The target is a type II toxin-antitoxin system RelE/ParE family toxin from bacteria.

Target sequence: MSYQVLVGHEAEKTIVKLDRTTAGRIRDQIRKIAANPFDPRISNQLKMTPEKRYSRVGDWRIVYEVNEIQKVIDVSAVQHRSRVYKELKK

Starting nanobody binder, numbered sequentially along the chain: EVQLVESGGGLVQPGRSLTLSCAASGSTFGGYPLGWYRQAPGKQRELVAAITRVFIQYADSVKGRFTISRDNAKNSIYLQMNSLRPEDTALYYCARHEFGKPIKLYWGQGTQVTVSS

Folding the sequences together gives this model.
């Protein structure tokens, strides 16, 4: 049982700009999400957009959406903790 | 309209290699996720490999034997299949994800790979 991971354009742009170690940790976390996208130890629902979930890696959040019918995980953003907090307050 | 054209399938003996190719046309190709799926008779379609700028993914059953690659200049992806086994027999499809709601996958017509003695 395997979900295909799709990485959206904005998430790609962010990952490309990260240092190698941080990008590696984010890719490893994405693999964990793909194995179990609803694992409560790593996955949280976003309050304002309940169709989306996030997972934390250090100061970063991986924002994604799960399509159960197509078995696809759409990683729409990789965001620094301080920026996500500001956008949630808006 | 997106068009995907697969090639490179055929009949081969176990242990041999094949390279599949997929060319995409129509809309802007770069940046879109592309990948390979396969469907054996009586089974559901399954992901084989996928590639983006930042992430490569393989099905567990092909890891270490298959390699996906991308040539942006040719709007193409490839699947190098080594150490082929009878269970790799399937119709292989190229696929492209289209961003939007809902998420859409565009499919080619498929290329048959048959691994048999």

All structures and binding effects described here are predicted by computation, and none is measured in a laboratory.

## Step 1: positions 57 and 99

The binder substitutions are Gln57 to Glu in CDR2 and Phe99 to Arg in CDR3. Gln57 hydrogen-bonds to the backbone of target Tyr3 and Val5, and Phe99 rests on target Gly8. Predicted binding drops, so the starting design remains the current lead. Arg99 forms a salt bridge with target Asp74, but Glu57 loses the bond to Tyr3. That loss may be responsible, since a charged glutamate side chain cannot donate hydrogen bonds.

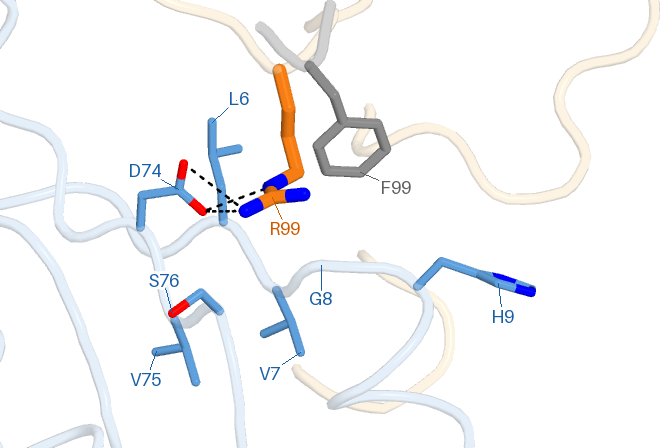
Phe99 to Arg, with the old side chain gray, the new one orange and target residues, including Leu6, Gly8 and Asp74, blue. Only one of the repeated predictions is pictured each time, with dashes for its possible hydrogen bonds; the text counts only contacts that most of the models share.

## Step 2: position 97

Binder His97 to Asp changes a CDR3 residue lying against target Leu6. The substitution severely hurts modelled binding and is dropped. No reliable pose emerges, possibly because a negative charge is costly to bury beside leucine.

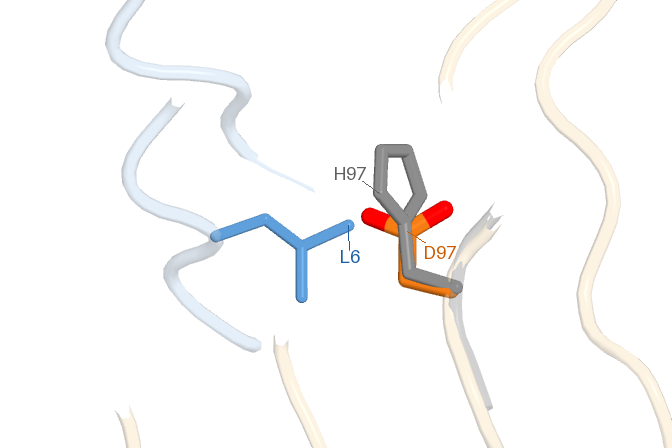
His97 to Asp, overlaid on the earlier pose beside target Leu6.

## Step 3: position 54

Binder Val54 to Lys replaces a CDR2 residue touching target Val7, Glu12 and Ile15. It greatly weakens the predicted interaction and is rejected. The variant cannot be placed with confidence; a long, charged side chain probably suits this largely nonpolar spot poorly.

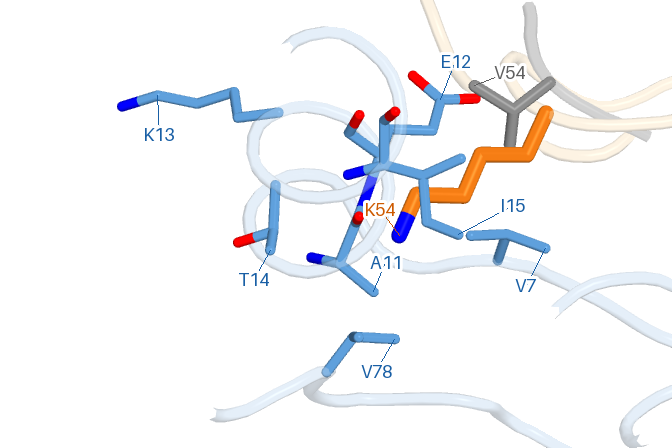
Val54 to Lys, overlaid on the earlier pose near target Val7, Glu12 and Ile15.

## Step 4: positions 50 and 103

This step pairs binder Ala50 to Asn in CDR2 with Ile103 to Arg in CDR3. Ala50 touches target Gln4, while Ile103 touches target Leu6 and Val72 and makes a backbone hydrogen bond with Gln70. The variant's computed grip is about the same as before, and the current lead stands. Asn50 hydrogen-bonds to target Gln4 and the Val5 backbone, and Arg103 trades the Val72 contact for a salt bridge with target Asp74. The polar gains may merely offset lost packing and the cost of shedding water.

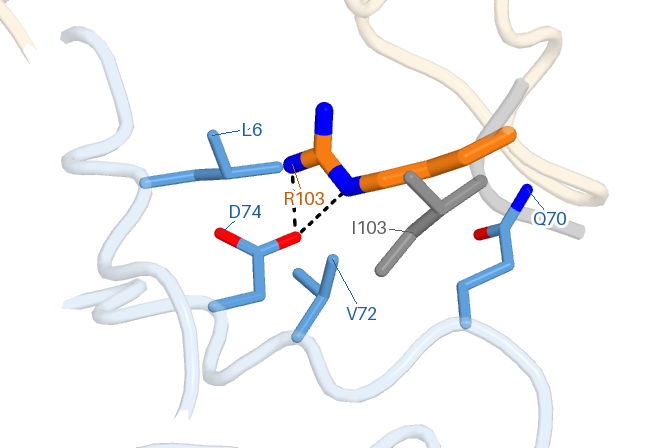
Ile103 to Arg beside target Leu6, Gln70, Val72 and Asp74.

## Step 5: position 57

Binder Gln57 to Thr replaces the amide that bonds to the backbone of target Tyr3 and Val5. Binding drops sharply in the model, so glutamine stays. The new contacts are uncertain, but threonine is probably too short to make the same bonds.

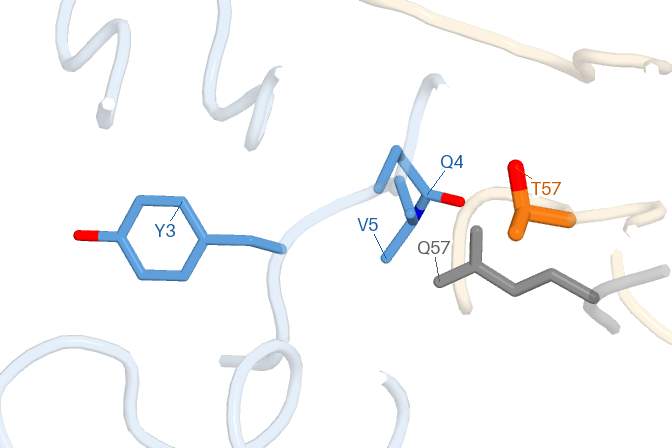
Gln57 to Thr beside target Tyr3, Gln4 and Val5.

## Step 6: positions 52 and 54

Binder Thr52 to Arg accompanies Val54 to Ala in CDR2. Thr52 only grazes target Val7 and Glu12, whereas Val54 sits against both and against Ile15. The pair badly hurts predicted binding and is discarded. No dependable pose results. Arginine may crowd the interface and alanine may leave a gap, but their effects cannot be separated.

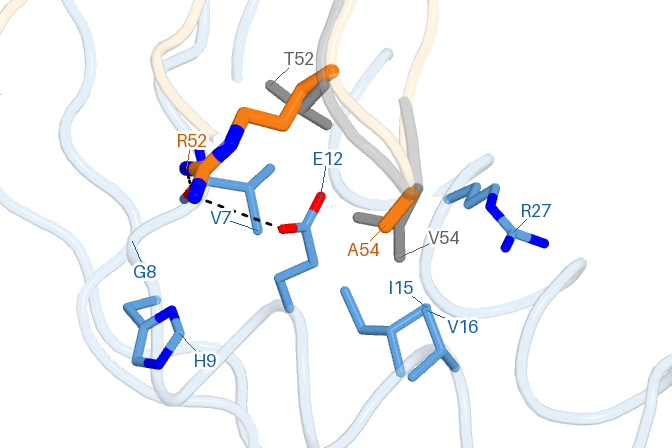
Val54 to Ala and Thr52 to Arg near target Val7, Glu12 and Ile15.

## Step 7: positions 50 and 52

Binder Ala50 to Val alters the contact with target Gln4, and Thr52 to Phe alters the marginal one with Val7 and Glu12. Together they greatly weaken the modelled interaction, and neither is kept. The binding geometry is unresolved. Both side chains grow, so lack of room is a plausible cause.

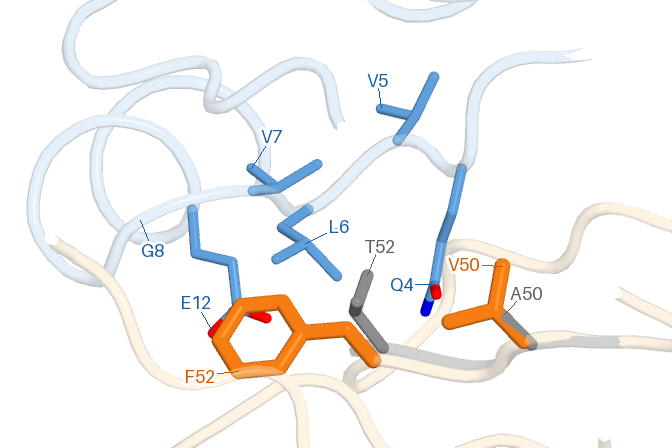
Thr52 to Phe and Ala50 to Val, overlaid on the earlier pose near target Gln4, Val7 and Glu12.

## Step 8: positions 55 and 97

The binder substitutions are Phe55 to Leu in CDR2 and His97 to Phe in CDR3. Phe55 contacts target Val5 and the helix residues Arg27, Ile30 and Arg31; His97 contacts target Leu6. The predicted grip is far tighter than before, and this variant becomes the current lead.

Phe97 spans target Gln4, Leu6 and Val72, Leu55 keeps the old contacts except Ile30, and binder Leu34 gains a backbone hydrogen bond with Gln4. Broader nonpolar coverage of the target's strands is a likely reason, although neither substitution is tested alone.

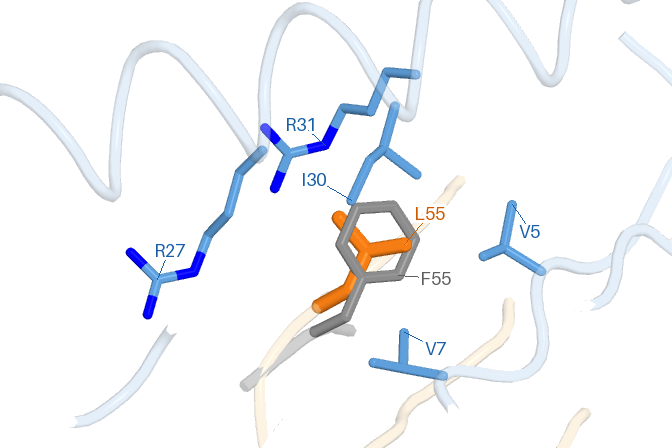
Phe55 to Leu among target Val5, Arg27, Ile30 and Arg31.

## Step 9: position 103

Binder Ile103 to Val shortens the side chain lying on target Leu6 and Val72. Computed binding holds about steady, and isoleucine is retained. Val103 loses Val72 but keeps Leu6 and the backbone bond with target Gln70, while binder Leu55 picks up target Ile30. Reaching Val72 from this position appears dispensable.

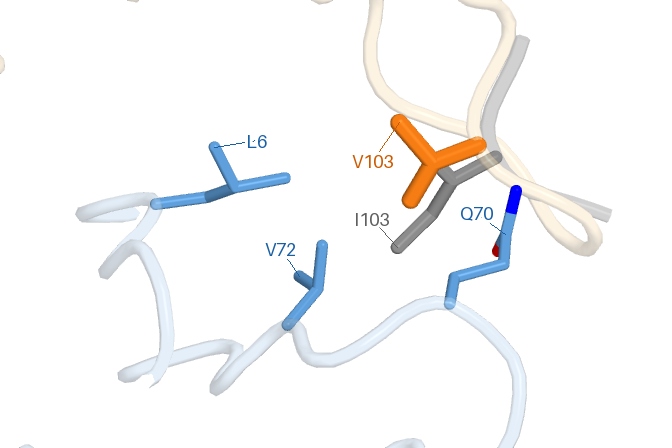
Ile103 to Val beside target Leu6, Gln70 and Val72.

## Step 10: position 33

Binder Pro33 to Phe changes a CDR1 residue resting on target Leu6. It hurts predicted binding and is not carried forward. Phe33 additionally reaches target Val7, but neighbouring binder Leu34 loses its backbone bond with target Gln4. Proline may hold the loop in a shape worth more than the extra contact.

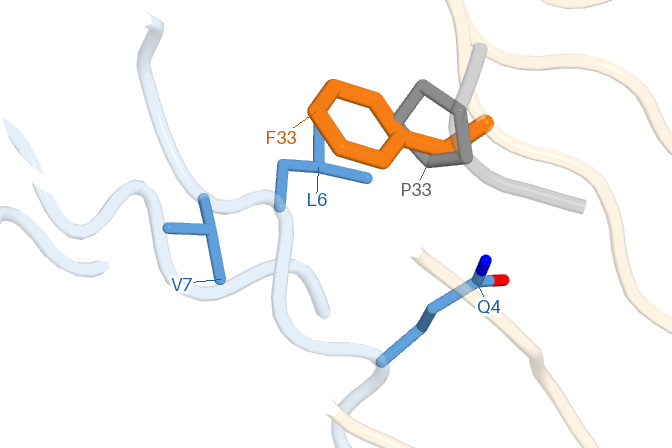
Pro33 to Phe beside target Gln4, Leu6 and Val7.

## Step 11: positions 35 and 55

Binder Gly35 to Asn in CDR1 is combined with Leu55 to Ile. Gly35 hardly meets target Gln4, and Leu55 touches target Val5, Arg27 and Arg31. The modelled interaction is much weaker, leaving the current lead unchanged. Asn35 hydrogen-bonds to Gln4, but binder Leu34 and Tyr37 lose their bonds to it. Ile55 gives up Val5 and Arg27 and gains target Ile30. Competition for Gln4, the different branching of isoleucine, or both could be responsible.

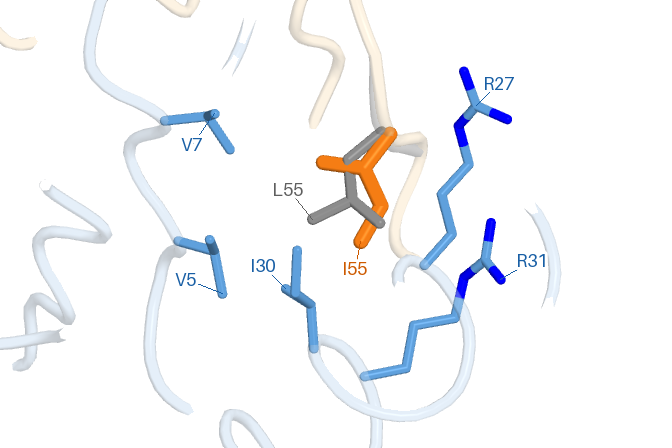
Leu55 to Ile among target Val5, Arg27, Ile30 and Arg31.

## Step 12: positions 53 and 55

Binder Arg53 to Ala and Leu55 to Glu both lie in CDR2. Arg53 forms a salt bridge with target Glu12, and Leu55 lies against target Val5, Arg27 and Arg31. The expected grip is far looser, and the pair is set aside. No trustworthy pose is available. Alanine cannot form the salt bridge, and glutamate may be a poor replacement for nonpolar packing despite the nearby arginines.

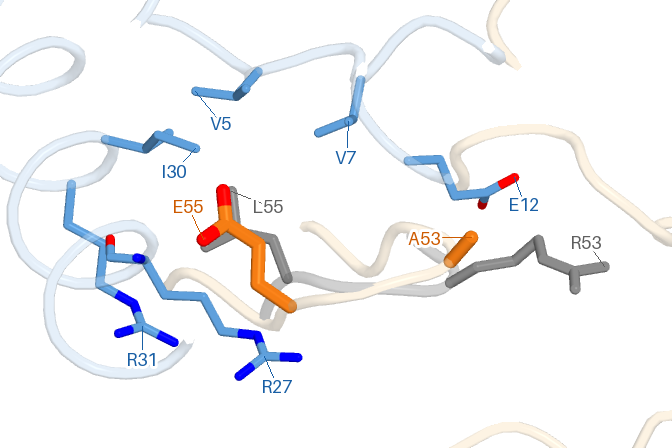
Leu55 to Glu and Arg53 to Ala, overlaid on the earlier pose near target Val5, Glu12, Arg27 and Arg31.

## Step 13: position 52

Binder Thr52 to Tyr enlarges a residue that now only brushes target Val5 and Val7. Predicted binding falls steeply, so threonine stays. The model finds no convincing arrangement. As the arginine and phenylalanine variants also suggest, this position probably has little spare room.

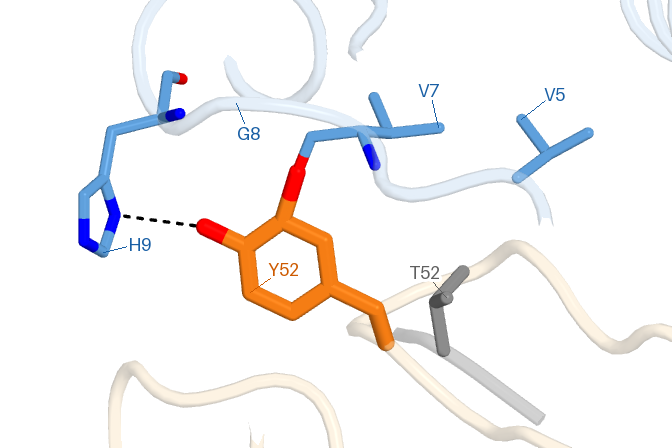
Thr52 to Tyr near target Val5, Val7, Gly8 and His9.

## Step 14: positions 34 and 105

This step joins binder Leu34 to Arg in CDR1 with Leu105 to Ile in CDR3. Leu34 makes a backbone hydrogen bond with target Gln4, and Leu105 scarcely reaches target Gln70. The pair helps computed binding, and both substitutions enter the current lead. The new residues make the same contacts as the old, so the contacts do not explain the gain.

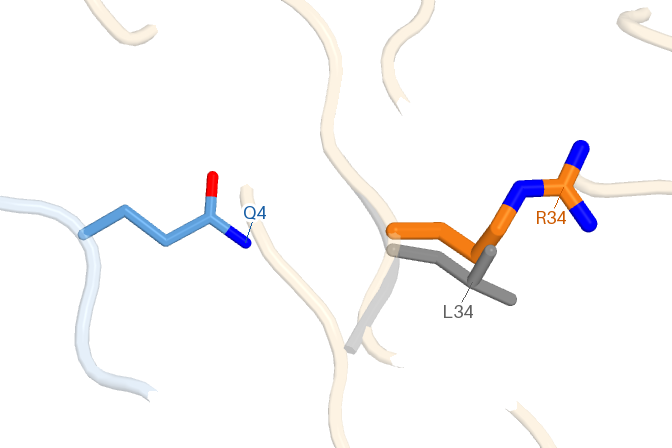
Leu34 to Arg beside target Gln4.

## Step 15: position 99

Binder Phe99 to Arg is now tested alone, replacing a ring that touches target Leu6, Val7, Gly8 and Asp74. It strengthens the predicted interaction and joins the current lead. Arg99 keeps Leu6 and Gly8 and forms a salt bridge with Asp74, while binder Arg34, Leu47 and Ala50 lose contacts with target Gln4. The charge pairing apparently outweighs those losses. This also points to Gln57 to Glu as the liability in step 1, though the surrounding sequence differs.

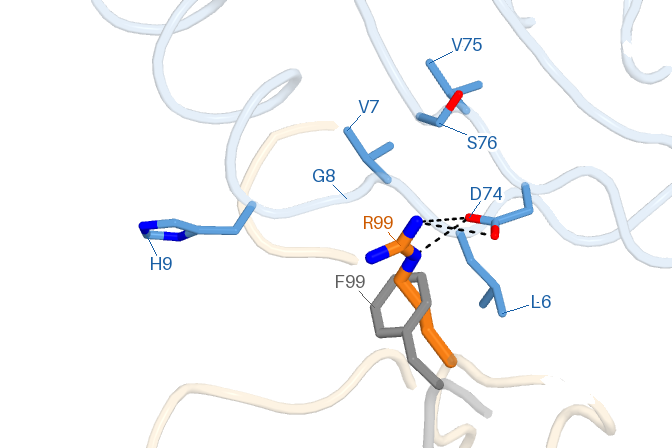
Phe99 to Arg beside target Leu6, Gly8 and Asp74.

## Step 16: position 99

Binder Arg99 to Thr puts a short, neutral side chain in place of the one contacting target Leu6, Gly8 and Asp74. The modelled grip is looser than before, and arginine is kept. Thr99 makes no consistent target contact, and binder Ile105 loses its packing against target Gln70. The Gln4 contacts lost in step 15 return but seemingly cannot compensate.

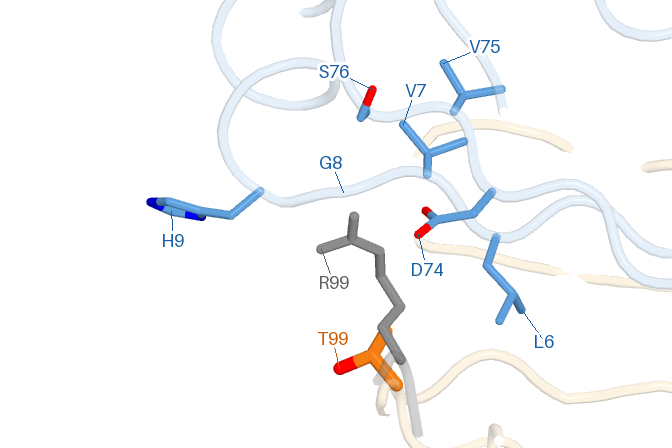
Arg99 to Thr near target Leu6, Gly8 and Asp74.

## Final design and target preferences

The best design is the variant from step 15, which is predicted to bind far better than the start. It carries Leu34 to Arg, Phe55 to Leu, His97 to Phe, Phe99 to Arg and Leu105 to Ile, and its interface is modelled with confidence.

Final sequence: EVQLVESGGGLVQPGRSLTLSCAASGSTFGGYPRGWYRQAPGKQRELVAAITRVLIQYADSVKGRFTISRDNAKNSIYLQMNSLRPEDTALYYCARFERGKPIKIYWGQGTQVTVSS

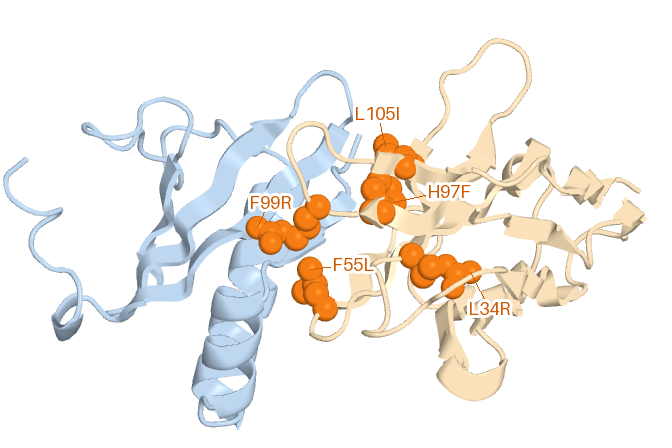
The final complex, with the target pale blue, the binder pale orange and side chains that differ from the start as orange spheres.

The predictions favor nonpolar coverage of the target's strand surface around Leu6, supplied by binder Pro33, Phe97 and isoleucine or valine at 103. In CDR2 they favor aliphatic side chains, with Val54 against target Val7 and Ile15, and Leu55 between target Val5 and the helix bearing Arg27 and Arg31. The evidence for Leu55 and Phe97 is joint, as is that for Arg34 and Ile105.

Polar contacts surround this core. Binder Gln57 offers a long amide to the backbone of target Tyr3 and Val5, and framework Tyr37 hydrogen-bonds to target Gln4. Positive charges at binder Arg53, Arg99 and Lys101 pair with target Glu12, Asp74 and Glu65, respectively.

Within the binder, the predictions disfavor bulk at 52, phenylalanine at 33, lysine at 54, aspartate at 97 and replacement of Gln57. They also argue against adding contacts at the expense of the hydrogen bonds around target Gln4, unless the return is as useful as the Asp74 salt bridge appears to be.